# Reading a nanobody interface with V-type ATP synthase subunit F

The target is V-type ATP synthase subunit F from Candidatus Lokiarchaeota archaeon.

Target sequence: MSEQKKIHIIGYDELVILMGLLGIEGTVVDDSNKFMDIFEKLTQNSAISVILIAMDLPDNIIDYLIDFKINTSKPFIYLIPDIFQKGIDERSVFLKKIYKQKGKLLP

Starting nanobody, numbered sequentially like the target: QLQLVESGGGLVQAGGSLRLSCTASGSTSASGWFRQGPGKEREFVAVIVWSSGRTYYVDSVKGRFTISRDNAKNTLYLQMNSLKSEDTAVYYCAAVELKDNEYSHYWGKGTRVTVSS

Every structure here, and every verdict on whether binding rises, falls or holds, is computed rather than measured.

## The helical face around target L18 and L21

What do V47Y and R54F do to the binder? They are predicted to impair binding severely, so the starting design remains the parent sequence, the best so far. Binder V47 lay against target L18 and L21, and R54 formed a salt bridge with target E14. Phenylalanine cannot pair charges, which may contribute, but the variant cannot be placed reliably.

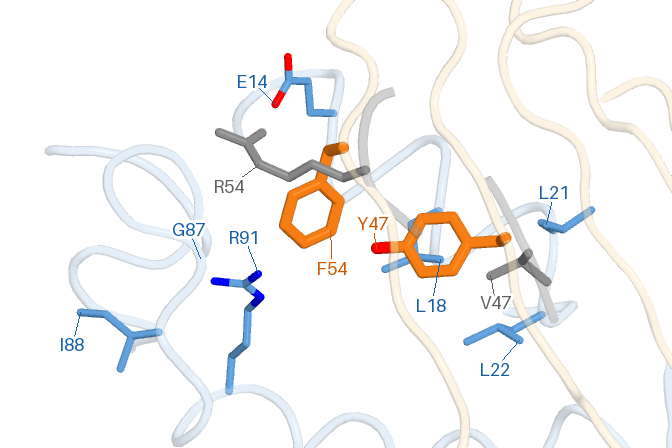
R54F and V47Y near target E14, L18 and L21, with old side chains gray, new ones orange and target residues blue. Dashes in these pictures mark polar contacts in a single prediction; the discussion ignores those that don't recur across predictions.

How do Y56I and V96E fare? They come out behind in the prediction. Binder Y56 touched target L18, R91 and L95, while V96 met target L21. No dependable complex emerges, though a charge beside that leucine is plausibly costly.

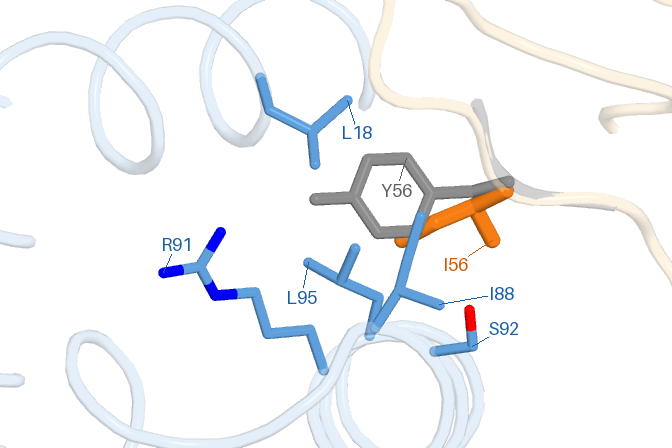
Y56I, overlaid on the parent pose, near target L18, R91 and L95.

What about S31D, Y56H, A95V and V96I? The calculation strongly disfavors them. Binder S31 and A95 only grazed target L21, whereas Y56 and V96 sat against the leucine-rich face. With the new arrangement uncertain, no single substitution can be blamed.

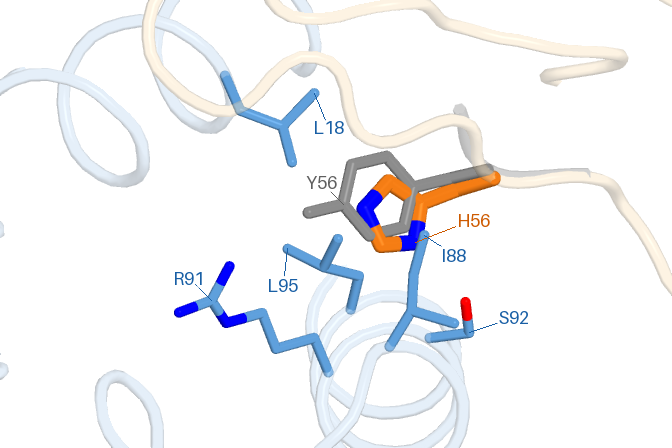
Y56H, overlaid on the parent pose, near target L18, R91 and L95.

## The strand around target G26 and its neighbors

What follows from E102Y with Y103N? The pair is predicted to improve binding and enters the parent sequence. Binder E102 had no steady partner, but Y102 meets target H8 and hydrogen-bonds to target E25. Binder N103 keeps the tyrosine's bonds to the backbone of target V16 and G26, adds target I24, and pairs backbone to backbone with G26. A short amide may fit this exposed backbone better, and removing an acid near E25 may also help.

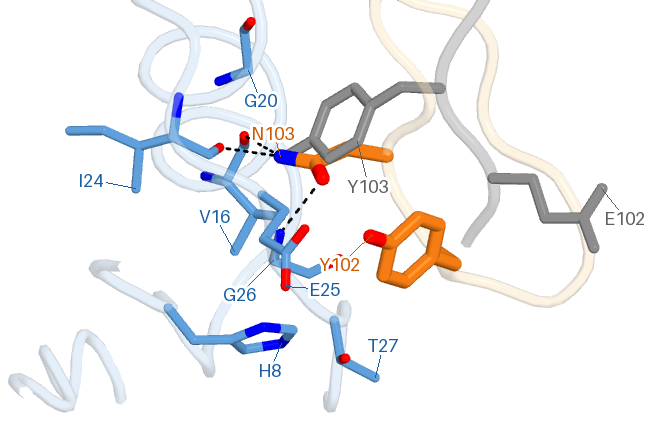
Y103N and E102Y near target H8, V16, I24, E25 and G26.

Do S29N, L98I, N101G and H105Q change anything? Predicted binding is about level, and they are not kept. Binder N29 and I98 preserve contact with target I17, and G101 retains the backbone pairing with target V28 while losing its packing there. Binder position 105 trades contact with target G23 for a hydrogen bond to the target L21 backbone.

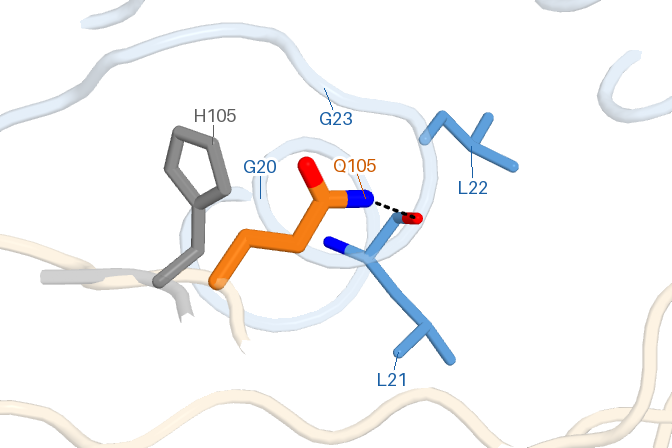
H105Q near target G20, L21 and G23.

Where do V49W and N103L land? Far behind in the prediction. Binder V49 rested on target E14 and L18, and N103 bonded to the target backbone. The variant's placement is unresolved, but leucine cannot make the amide's hydrogen bonds, and tryptophan may be too bulky.

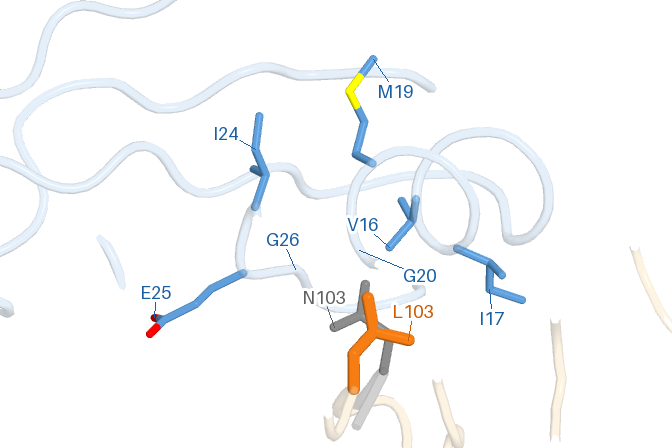
N103L near target V16, I24 and G26.

And if N103L accompanies Y56Q? This too is heavily disfavored by the calculation, with no trustworthy complex. Binder Y56 had covered target L18. The shared N103L points toward the lost amide, although neither variant isolates it.

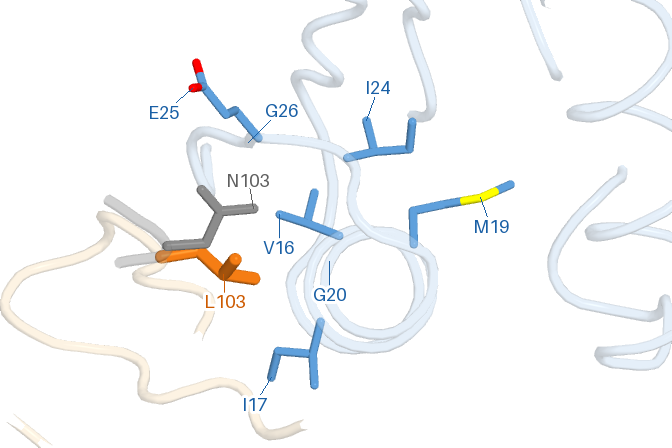
N103L beside target V16, G20, E25 and G26.

What is the effect of S31R and L98V? They are predicted to impair binding. Binder S31 brushed target L21, and R31 finds no stable partner. Binder V98 still reaches target I17 and V28, but N103 loses its packing against target V16. An unpaired charge or a smaller hydrophobic side chain could outweigh a new salt bridge between binder D59 and target K96.

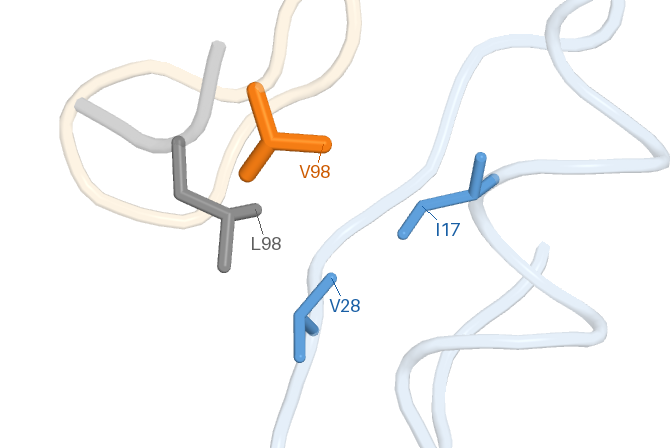
L98V near target I17 and V28.

How does the calculation treat S52T with H105R? It favors them, and both are carried forward. Binder T52, like serine, only skims target E14. Where H105 touched target G23, R105 lies along target G20 and L21 and hydrogen-bonds to the L21 backbone. Arginine's long chain and donor tip may suit this helix end, though T52 could share the credit.

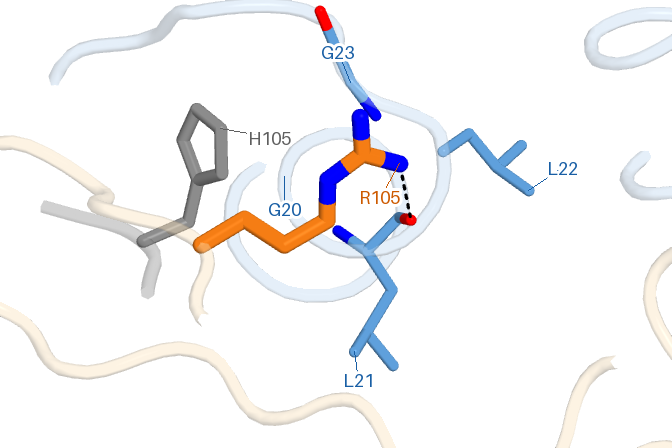
H105R near target G20, L21 and G23.

What happens with R54H and N103G? Predicted binding falls sharply. Binder H54 hydrogen-bonds to target E14 in place of the salt bridge. Binder G103 keeps only its backbone pairing with target G26, losing the side-chain bonds to target V16, I24 and G26. Either loss could matter.

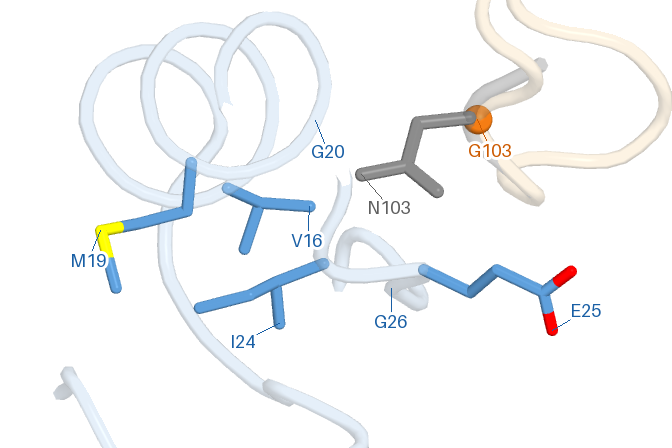
N103G near target V16, I24 and G26.

## Target I17 and the surrounding helices

How do S29R, A30L, G32S and N101I compare? They come out far behind in the prediction. Binder S29 touched target I17, A30 and G32 grazed target L21, and N101 paired with target V28. Larger side chains might crowd the helix, but no reliable structure supports a specific cause.

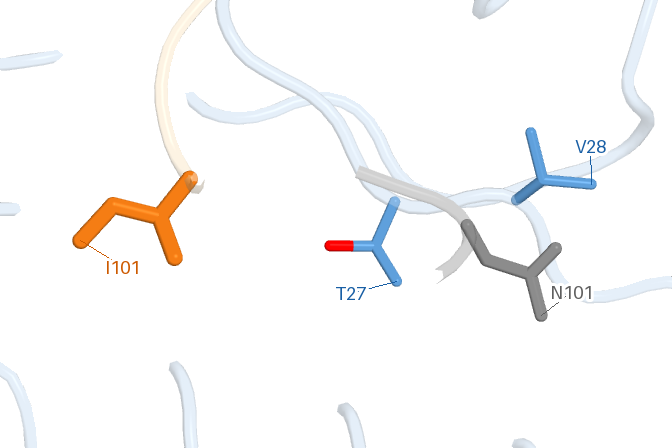
N101I, overlaid on the parent pose, near target T27 and V28.

What comes of Y56F and R105Y? The calculation strongly disfavors this variant. In the parent sequence, Y56 hydrogen-bonds to target E14 and R105 to the target L21 backbone. Removing the hydroxyl and the flexible arginine may disrupt both, though the new contacts cannot be established.

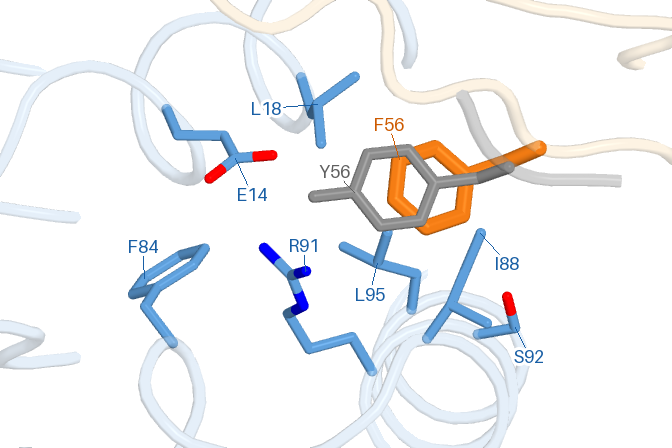
Y56F near target E14, L18 and L95.

What about S29N, A30G, V49I and L98I? They come out ahead in the prediction and join the parent sequence. Binder I49 keeps valine's contacts with target E14 and L18 and also reaches target I17. Binder positions 29, 30 and 98 keep their partners, while Y102 shifts from target H8 and E25 to T27. Fuller packing by isoleucine is a plausible contributor, but is not tested alone.

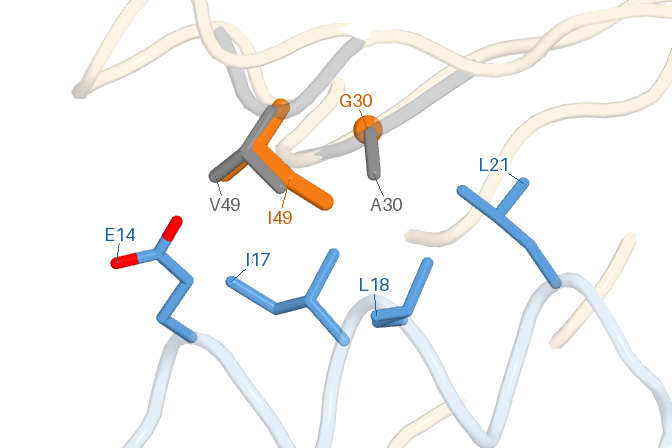
V49I and A30G near target E14, I17, L18 and L21.

How do Y56Q, N101Y, Y102L and R105S perform? They are predicted to impair binding. Binder Q56 hydrogen-bonds to target R91 and touches F84, but leaves target L18 and L95. Binder S105 loses arginine's hold on target L21. Binder positions 101 and 102 keep their strand contacts, so the losses at 56 and 105 seem likelier causes.

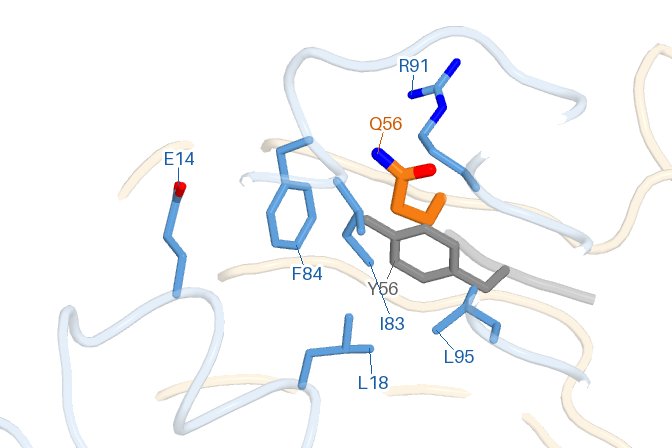
Y56Q near target L18, F84, R91 and L95.

What do V47W and Y56W achieve? The calculation finds little difference, and the parent sequence stands. Binder W47 extends from target L21 to L18 and F84. Binder W56 keeps target L95 but exchanges L18 and R91 for S92 and K96, and binder I49 loses target L18. Gains and losses may cancel.

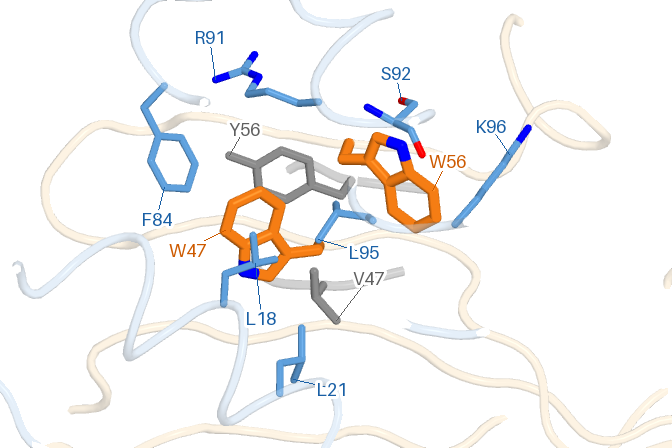
Y56W and V47W near target L18, L21, F84 and L95.

Where do N29Y and G30L place the design? Behind the parent sequence in the prediction. Binder Y29 still meets target I17, but L30 finds no steady contact where glycine skimmed the helix. Binder I49 loses target I17 and T52 loses target E14, suggesting that added bulk displaces the neighboring loop.

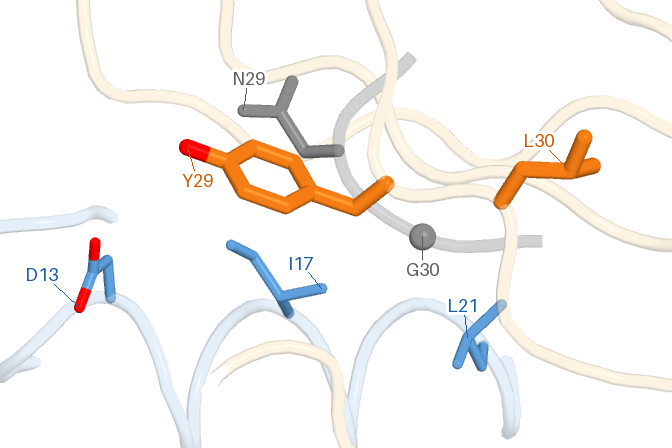
N29Y and G30L near target D13, I17 and L21.

## The strand edge and the helix end at target L21

What results from I49N and N103Q? Binding is predicted to suffer greatly. Binder N49 gives up isoleucine's packing on target E14, I17 and L18. Binder Q103 still bonds to the backbone of target V16 and I24, but no longer to G26. The longer amide may fit poorly, and polarity at 49 may be costly too.

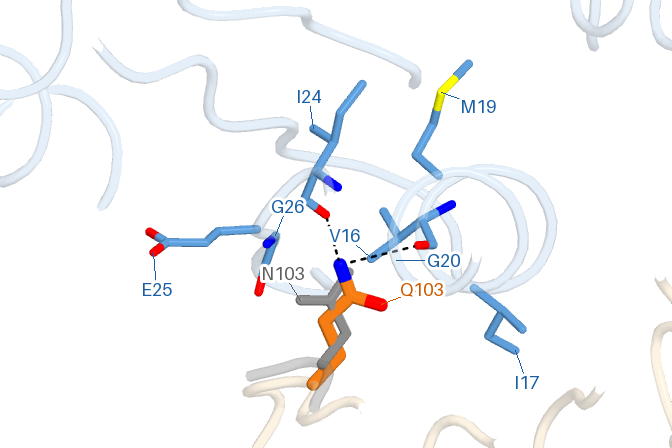
N103Q near target V16, I24 and G26.

How are T52W and A94W judged? The calculation disfavors them. Binder W94 presses against target L21, which alanine only grazed, and reaches target L105, but binder R105 loses its grip on L21. Binder W52 touches target E14 without threonine's hydrogen bond. The added packing apparently fails to repay those losses.

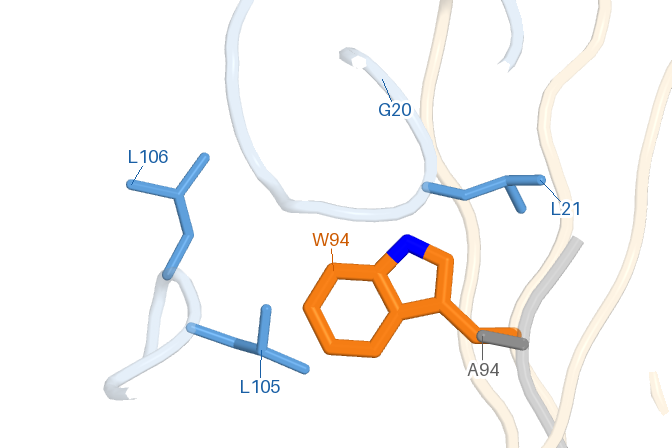
A94W near target G20, L21 and L105.

Do N101G and Y102Q make a difference? Predicted binding is essentially unchanged, and neither is adopted. Binder G101 loses packing on target V28 but keeps the backbone bond, which needs no side chain. Binder Q102 stays against target T27 and adds a hydrogen bond to it.

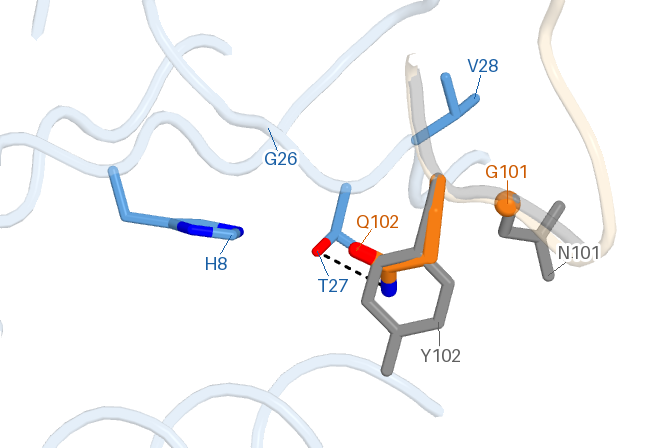
N101G and Y102Q near target T27 and V28.

## The whole interface

The best design carries S29N, A30G, V49I, S52T, L98I, E102Y, Y103N and H105R. It comes out far ahead of the start in the prediction, with a confidently modelled interface.

Final sequence: QLQLVESGGGLVQAGGSLRLSCTASGSTNGSGWFRQGPGKEREFVAVIIWSTGRTYYVDSVKGRFTISRDNAKNTLYLQMNSLKSEDTAVYYCAAVEIKDNYNSRYWGKGTRVTVSS

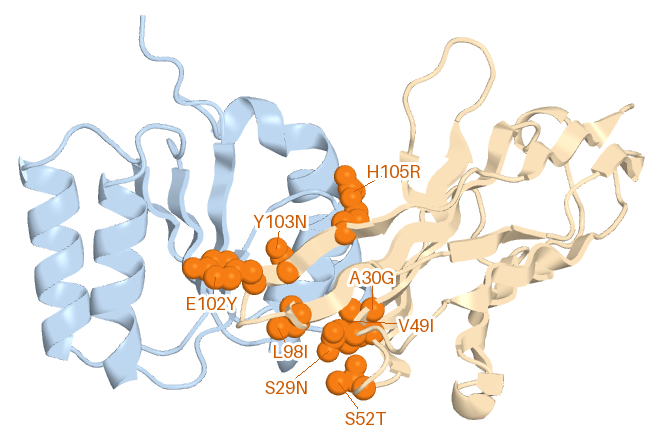
The final complex, with the target pale blue, the binder pale orange and side chains that differ from the start as orange spheres.

The predictions favor hydrophobic cover for target I17, L18 and L21, supplied by binder V47, I49, V96 and I98, with a large aromatic such as Y56 reaching target L95. Around that patch they favor well-fitted polar groups: binder N103 against the backbone of target V16, I24 and G26, R105 at the target L21 backbone, and T52 and R54 beside target E14. Binder positions 101 and 102 appear more tolerant, with 101 pairing to target V28 through its backbone.

The calculation disfavors variants that replace N103 with leucine, glycine or glutamine, shrink Y56, remove R54, put a charge at binder 31 or 96, or add bulk at binder 30 or 94. Because substitutions always come in groups, each of these single-position preferences remains an inference.